# Side-chain changes in a minibinder against a DNA helicase

The target was a DNA 3'-5' helicase from Gammaproteobacteria.

Target sequence: MLNYFGEYRDKPCGNCDICLDPPKRFDATEEARKALSCVYRVNQNFGIGYVVEVLRGMQNIRIREHGHDKITTYGIGRDHSHDYWVSIFRQLIHKGMLYQNITRNSTLQLTEEARPLLRGEMNIELAVPRLDTAARAAKSDKLSGKNYDKKLFAKLRKLRKSIADDEGLPPYVVFSDATLIDMAEIMPTSYGEMLAVNGVGQRKLEKYADPFLDLIQEHLTYHG

Starting minibinder: QPRPTDFQESLLNYFEDEYGVDIGSIEALERFRRELARAGPHSRLYGRFAEKLAAIIRILRAQQ

This is the structural model for those sequences.
């Protein structure tokens, strides 16, 4: 039996409730430098989801078209899962090493506080990422055949409106309501998973996916 | 004879990268499709992937 789908994970625990177990801390200096370096190497023009895929060396046409499969940070984080790196990036934003403007395509920018870390002049501790893949799988199971998450849908619609207003576009040009409902059913957390969503073409994936993936990831972080 | 679209090629690459599937083997793709379909009643994501992969396999078999 292939162990593809998280339900056969036999380690992190059936009790991944972040409310019950305070996170352990670890020296995350190497992980942080990898993450921050990757943000720098893509010219600080992309959001968490895209940078994580570059960091993990994913075969994404968007990465190939930007030439980011040929930069030195491509694939240096392949040893950790997508969810692991998303946790690292979110913690770096909270710690002030990265700035993210969700209303401006959720792009990541290095802050001045990141420079000593990149230069090897400081270390950083982070919380061990809580891998809530089992919780996400269980959430998907509850929604798989019947309903979409209405709270998530409302958040997605609000995000769409913000993007559309900033660009002077009608909201449906960004994504239709049907596509947002499909996102709220599927709850994609990566570009690869967004490929499962109907109504997301290659052009819209490249242009709009990052802030929506970030919002979905944030929604799922607290028992989704 | 139709070929996989750029979008379908992206999906195959994702399956190789994320799940280690041998995307050069139709037999391996069909095994993976069956695993996804088995998970589909419990996951909208995996059910949708199974559907999309089935369409790709039909294209690849027609090219043989």
């Amino acid at each position: 039996m292939l162990n593809y789908f998280g339900e056969y994970r036999d380690k992190p625990c059936g009790n991944c409730d972040i409310c019950l177990d305070p996170p352990k801390r670890f020296d995350a200096t190497e992980e942080a430098r990898k993450a921050l370096s990757c943000v720098y190497r893509v010219n600080q023009n992309f959001g968490i989801g895209y940078v994580v895929e570059v960091l993990r060396g994913m075969q994404n046409i968007r990465i190939r078209e930007h030439g980011h499969d040929k930069i030195t940070t491509y694939g240096i984080g392949r040893d950790h899962s997508h969810d692991y790196w998303v946790s690292i990036f979110r913690q770096l934003i909270h710690k002030g090493m990265l700035y993210q403007n969700i209303t401006r395509n959720s792009t990541l920018q290095l802050t001045e506080e990141a420079r000593p870390l990149l230069r090897g002049e400081m270390n950083i501790e982070l919380a061990v990422p809580r891998l809530d893949t089992a919780a996400r799988a269980a959430k998907s199971d509850k929604l798989s055949g019947k309903n979409y998450d209405k709270k998530l849908f409302a958040k997605l619609r609000k995000l769409r409106k913000s993007i559309a207003d900033d660009e002077g576009l009608p909201p449906y040009v960004v994504f239709s309501d049907a596509t947002l409902i499909d996102m709220a059913e599927i709850m994609p957390t990566s570009y690869g998973e967004m490929l499962a969503v109907n109504g997301v073409g290659q052009r819209k994936l490249e242009k709009y996916a990052d802030p929506f993936l970030d919002l979905i990831q944030e929604h799922l972080t607290y028992h989704g | 004879q139709p070929r996989p679209t750029d979008f379908q090629e992206s999906l195959l690459n994702y399956f190789e990268d994320e799940y280690g599937v041998d995307i050069g083997s139709i037999e391996a793709l069909e095994r993976f499709r069956r695993e996804l379909a088995r998970a589909g009643p419990h996951s909208r994501l995996y059910g949708r992937f199974a559907e999309k992969l089935a369409a790709i396999i039909r294209i690849l078999r027609a090219q043989q």

Nothing was measured in the laboratory; all structures and effects on binding are computed predictions.

## The hydrophobic contacts

The variant E35V/F49S was predicted to bind far worse than the starting design, which served as the initial reference. In that design, binder Glu35 lay against target Phe5, and binder Phe49 against target Ala196. The variant could not be placed reliably on the target. Losing the aromatic ring may have removed important packing, although either change could have been responsible.

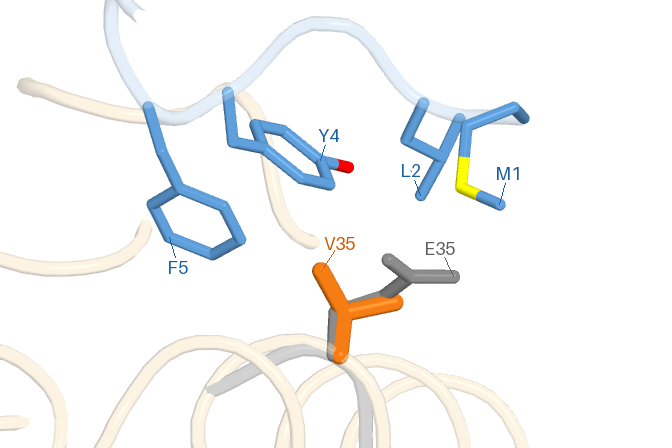
E35V overlaid on the reference pose near target Tyr4 and Phe5, with the old side chain gray, the new one orange and target residues blue. Only one of the repeated predictions is pictured each time, with dashes for its possible hydrogen bonds; the discussion ignores those that don't recur across predictions.

Predicted affinity fell steeply with L45E/F49N. Binder Leu45 had rested against target Ile186 and Glu193, one helical turn from the binder's Phe49. No dependable pose emerged, but both replacements were polar, and a glutamate at position 45 might have been repelled by target Glu193.

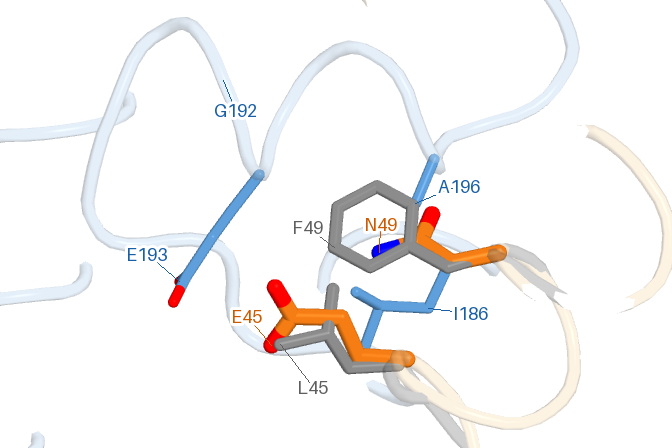
L45E/F49N overlaid on the reference pose beside target Ile186, Glu193 and Ala196.

The calculation strongly disfavored L11I/L36Y. Binder Leu11 had touched target Leu195, and binder Leu36 target Phe5; the new contacts were uncertain. Isoleucine branches closer to the backbone and tyrosine is bulkier than leucine, so a mismatch of shape was plausible at either site.

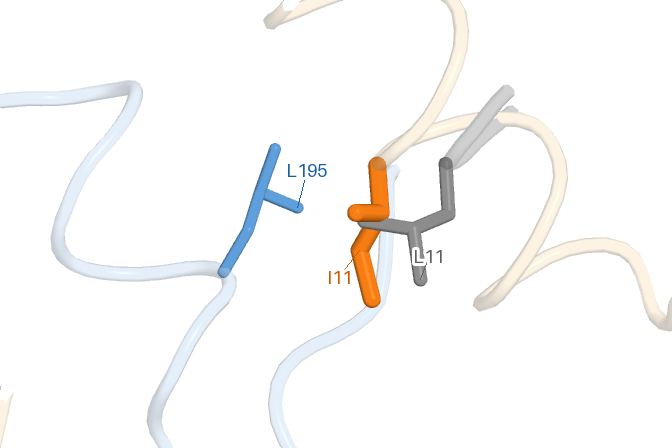
L11I beside target Leu195.

E16W/F49V was also predicted to bind much worse. It replaced binder Glu16, which had hydrogen-bonded to target Gln59, and shortened the side chain facing target Ala196. The binder's placement was unresolved. If position 49 was the cause, hydrophobicity alone could not substitute for phenylalanine's size and shape.

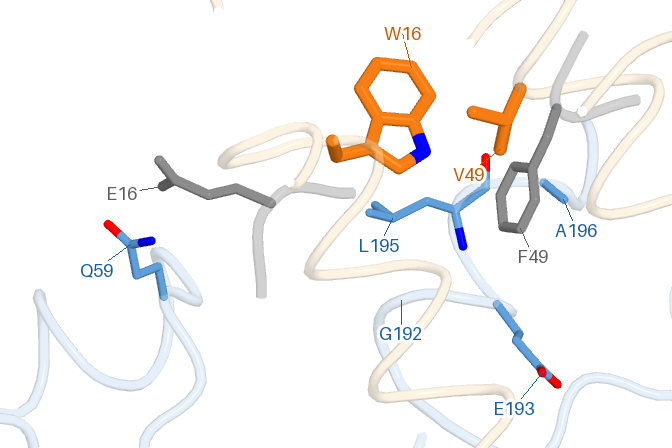
E16W/F49V overlaid on the reference pose near target Gln59 and Ala196.

## Polar contacts and packing along helices 1 and 3

With D17Y/R48T, predicted affinity fell. Binder Asp17 had hydrogen-bonded to the side chain and backbone of target Gln59. Binder Arg48 had formed a salt bridge with target Asp182 and a hydrogen bond to the backbone of target Ala196. The variant gave no trustworthy pose, but a short, neutral threonine could not have preserved that salt bridge.

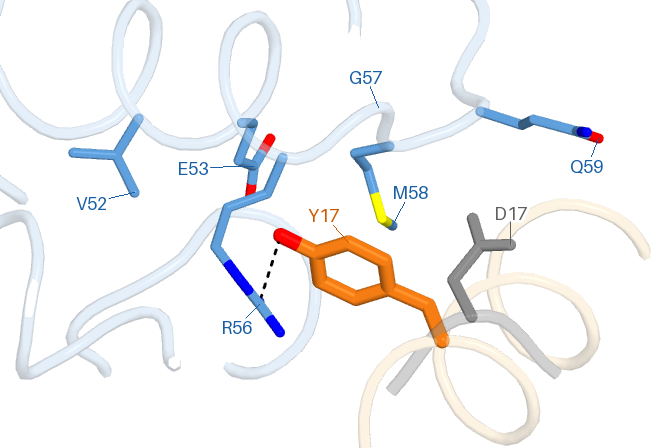
D17Y near target Arg56, Met58 and Gln59.

F7T/E16Q was predicted to bind better and became the reference. Binder Phe7 had leaned on target Leu195, whereas the smaller Thr7 hydrogen-bonded to the backbone of target Gln202. Binder Gln16 only grazed target Gln59, giving up the glutamate's hydrogen bond. Elsewhere, binder Asp17 lost its bond to the Gln59 side chain, and binder Arg44 gained contact with target Leu143. A small residue may have suited position 7, but the two changes were not tested separately.

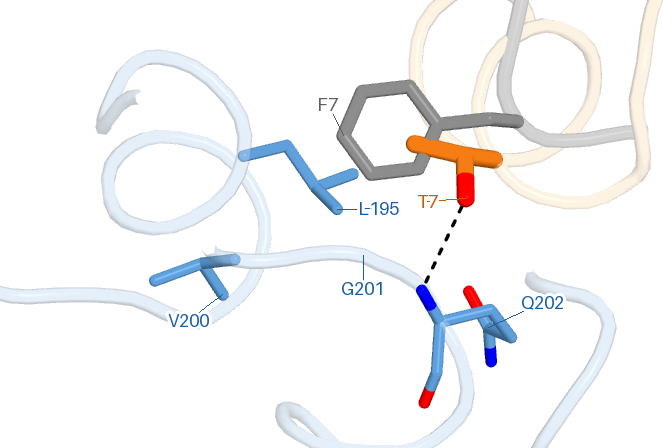
F7T near target Leu195, Gly201 and Gln202.

Against this new reference, S10K/R48M was disfavored. Binder Ser10 had hydrogen-bonded to target Gln202; in a shifted pose, Lys10 instead bonded to the backbone of target Gln59 and lay against Leu195 and Leu205. Binder Met48 retained the packing against target Ile186 and Ala196 but lost arginine's salt bridge and hydrogen bond, suggesting that packing alone was insufficient there. Binder Arg44 also left target Leu143.

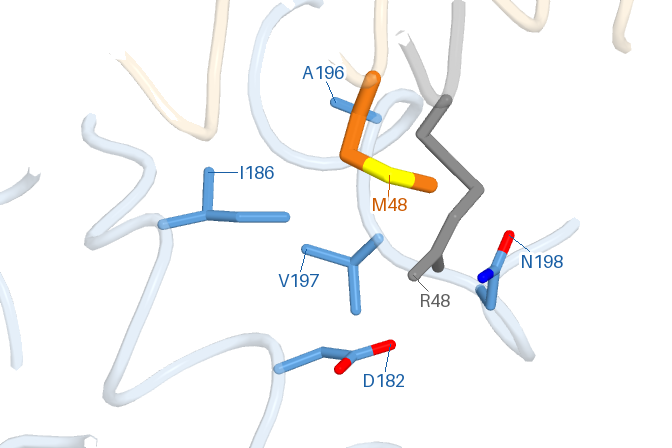
R48M beside target Asp182, Ile186 and Ala196.

A large fall in predicted affinity followed E9Y/L45F. Binder Glu9 had scarcely reached target Ile61, while binder Leu45 had sat against target Ile186 and Glu193. Crowding by the ring at position 45 was therefore a reasonable suspicion, though there was no reliable pose to confirm it.

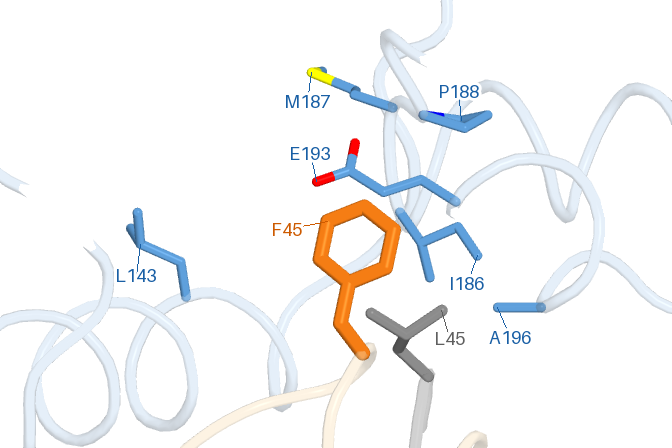
L45F near target Ile186, Pro188 and Glu193.

Y14I/S43Q was predicted to bind worse. Binder Ile14 kept tyrosine's contact with target Gly192 and added His82. In a binder loop, Gln43 met target Ala137, whereas serine had only brushed Leu143. The pose moved, however, and the binder lost both the Arg44 contact with target Leu143 and the Arg48 hydrogen bond to target Ala196. These losses may have outweighed the new packing.

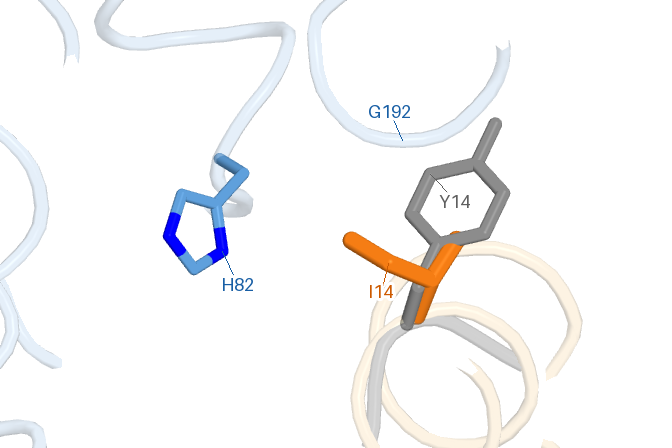
Y14I near target His82 and Gly192, with the old binder overlaid on the new pose.

## The surfaces facing target Gln202 and Ile186

The calculation disfavored T7W/S10N. Binder Trp7 exchanged threonine's hydrogen bond for broad contact with target Leu195, Val200, Gly201, Gln202 and Leu205. Binder Asn10 preserved serine's bond to target Gln202 and also touched Leu195. The added contacts did not explain the result, although the shifted pose hinted that the large indole displaced the helix.

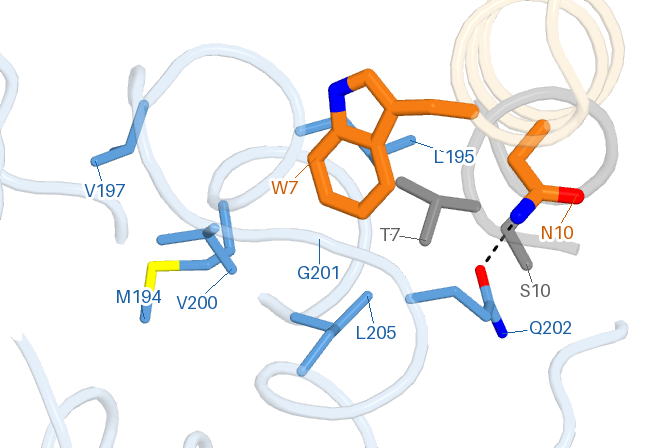
T7W/S10N near target Leu195, Gly201, Gln202 and Leu205.

Predicted affinity dropped sharply for T7N/L45N. The changes replaced binder Thr7, bonded to the backbone of target Gln202, and binder Leu45, nestled against target Ile186 and Glu193. No clear arrangement emerged. Asparagine is polar and forms helices poorly, and either property could have mattered.

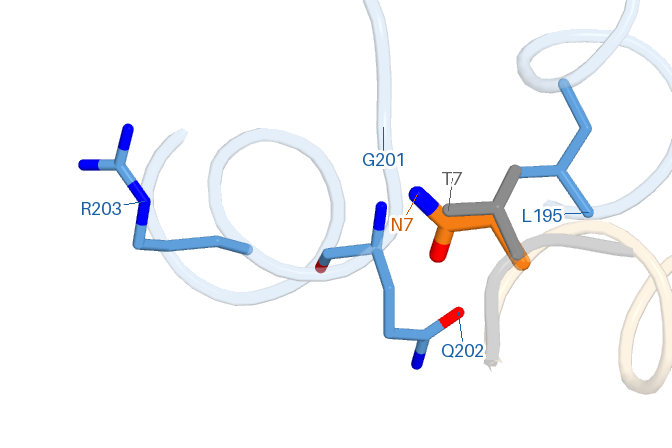
T7N overlaid on the reference pose near target Gly201 and Gln202.

T7A/R48K was favored by the calculation, and both changes were carried forward alongside E16Q. Binder Ala7 gave up threonine's hydrogen bond and fitted against target Gly201 and Gln202, so that bond appeared dispensable. Binder Lys48 lost arginine's bond to the target backbone but kept the packing against target Ile186 and Ala196 and, unlike methionine, the salt bridge to Asp182. Binder Asp6 also gained contact with target Gln202, and binder Arg44 with target Ile186. Alanine's small size and preference for helices may have helped, but neither change could be credited alone.

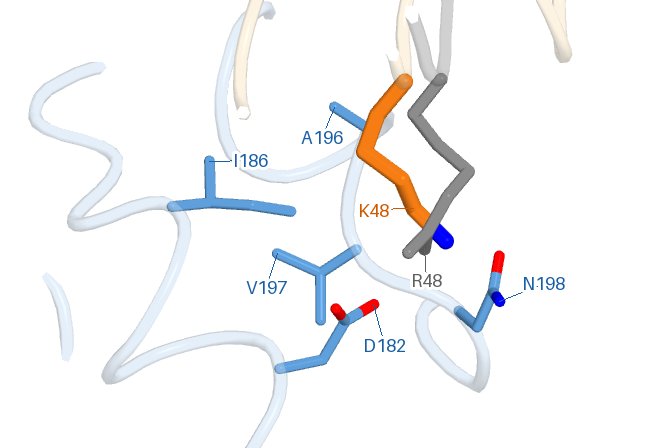
R48K beside target Asp182, Ile186 and Ala196.

S10A/L11A was predicted to bind far worse than the updated reference. It removed the binder hydroxyl that bonded to target Gln202 and most of the side chain that met target Leu195. The variant had no well-defined placement, perhaps because alanine was too short to maintain either interaction.

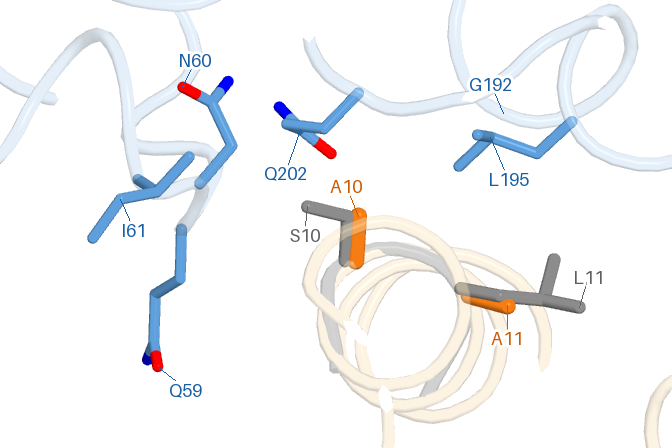
S10A/L11A overlaid on the reference pose near target Leu195 and Gln202.

S10R/R44S was heavily disfavored. Binder Arg10 lay along target Leu195 and Leu205 without serine's bond to Gln202. Binder Ser44 replaced the salt bridge to target Glu185 with a hydrogen bond and no longer reached Ile186. The pose shifted, and the salt bridge from binder Lys48 to target Asp182 broke too. Removing the like-charge pairing of binder Arg44 with target Lys146 apparently did not compensate.

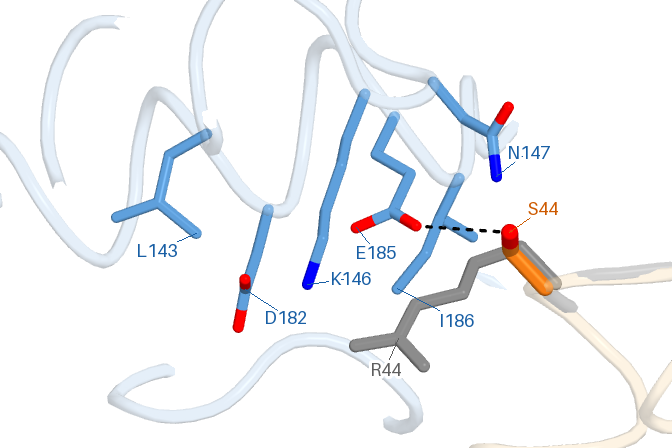
R44S near target Lys146, Glu185 and Ile186.

For R44F/L45F, predicted affinity fell a long way. Binder Arg44 had paired with target Glu185, and both original side chains had touched target Ile186. The new contacts could not be established, but two adjacent rings offered no complementary charge and may have been too bulky.

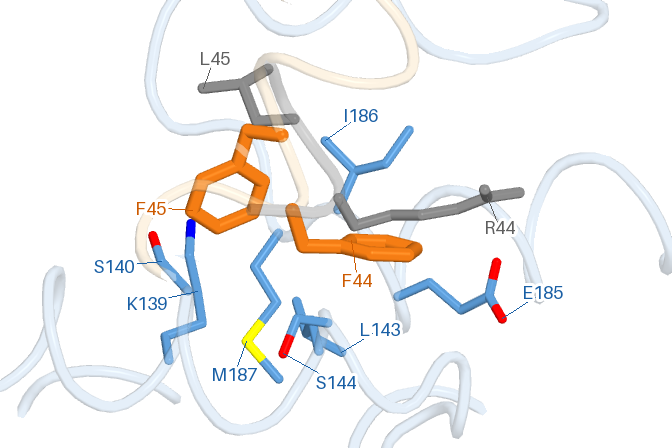
R44F/L45F overlaid on the reference pose near target Leu143, Glu185 and Ile186.

L45V/K52R was predicted to bind much worse. Binder Lys52 had lain against target Ala196 and hydrogen-bonded to Asn198. Arginine kept the charge but altered the bonding geometry, while valine at position 45 may have fallen short of target Ile186 and Glu193. Without a credible pose, both explanations remained tentative.

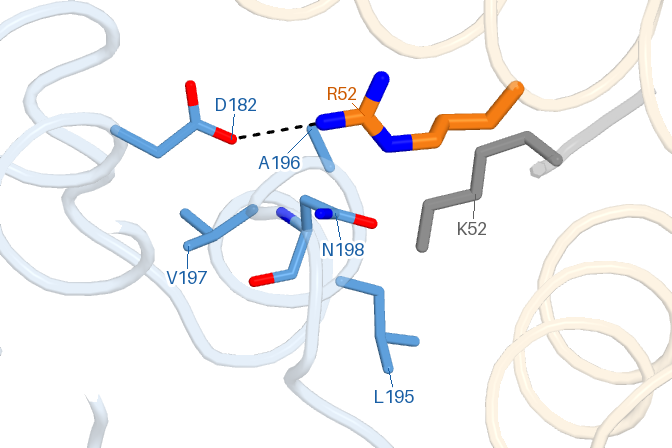
K52R near target Ala196 and Asn198.

## The C-terminal ends of helices 1 and 2

With E18F/P41R, predicted affinity rose, and the variant became the reference. Binder Glu18 had formed a salt bridge with target Arg56. In a shifted pose, Phe18 settled among target Asp83, Tyr84, Pro129, Arg130 and Leu131, whose rings and aliphatic segments could suit an aromatic side chain. Binder Ser10 gained a hydrogen bond to target Arg56, while binder Asn13 bonded to the backbone of target Arg78 and touched His80. Neither proline nor arginine at binder position 41 made a persistent contact. Phe18 was thus the likelier contributor, although replacing proline could have affected the binder's fold.

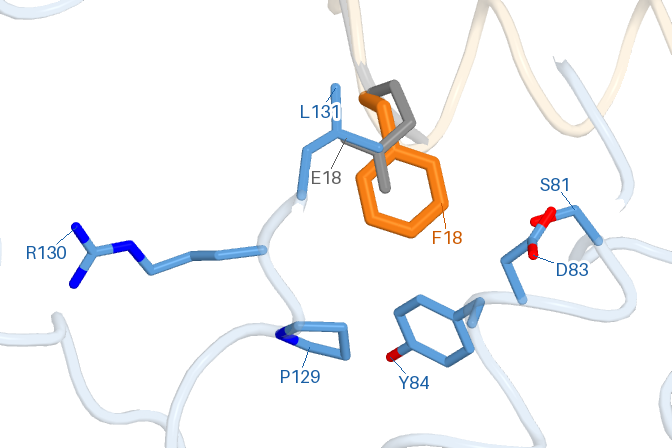
E18F among target Asp83, Tyr84, Pro129, Arg130 and Leu131, with the old binder overlaid on the new pose.

## The interface as a whole

The best design carried F7A/E16Q/E18F/P41R/R48K. It was predicted to bind far better than the start, and its interface was modelled with confidence.

Final sequence: QPRPTDAQESLLNYFQDFYGVDIGSIEALERFRRELARAGRHSRLYGKFAEKLAAIIRILRAQQ

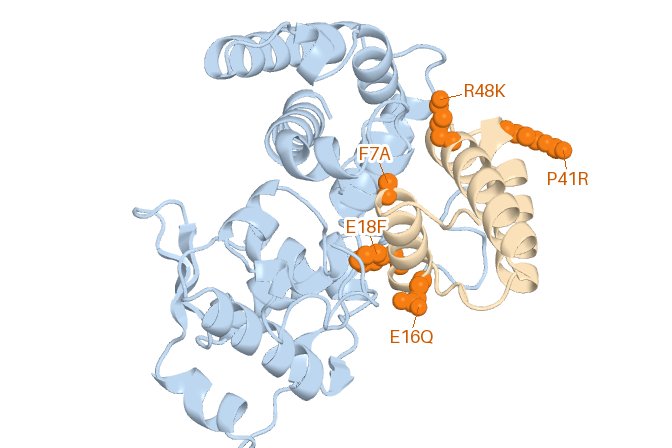
The final complex, with the target pale blue, the binder pale orange and side chains that differ from the start shown as orange spheres.

On binder helix 1, the predictions favored a small residue at position 7 against target Gly201 and Gln202, serine at 10 bonding to target Arg56 and Gln202, leucine at 11 against target Leu195, and phenylalanine at 18 beside target Tyr84 and Leu131. In the final pose, the binder's polar Glu9, Asn13, Gln16 and Asp17 engaged the target loop from Arg78 to Ser81, while binder Tyr14 covered target Gly192 and hydrogen-bonded to Ser190.

On helix 3, they favored binder Leu45 and Phe49 over target Ile186, Glu193 and Ala196, bordered by long, positively charged side chains. Binder Arg44, Lys48 and Lys52 reached target Glu185, Asp182 and Asn198, respectively.

The calculation disfavored variants that placed tryptophan at binder position 7, removed the charge at 44 or 48, or replaced Ser10, Leu11, Leu45 or Phe49, even with chemically similar residues. Because every change was tested in a pair, these preferences remained inferences, best supported where different replacements at one position pointed the same way.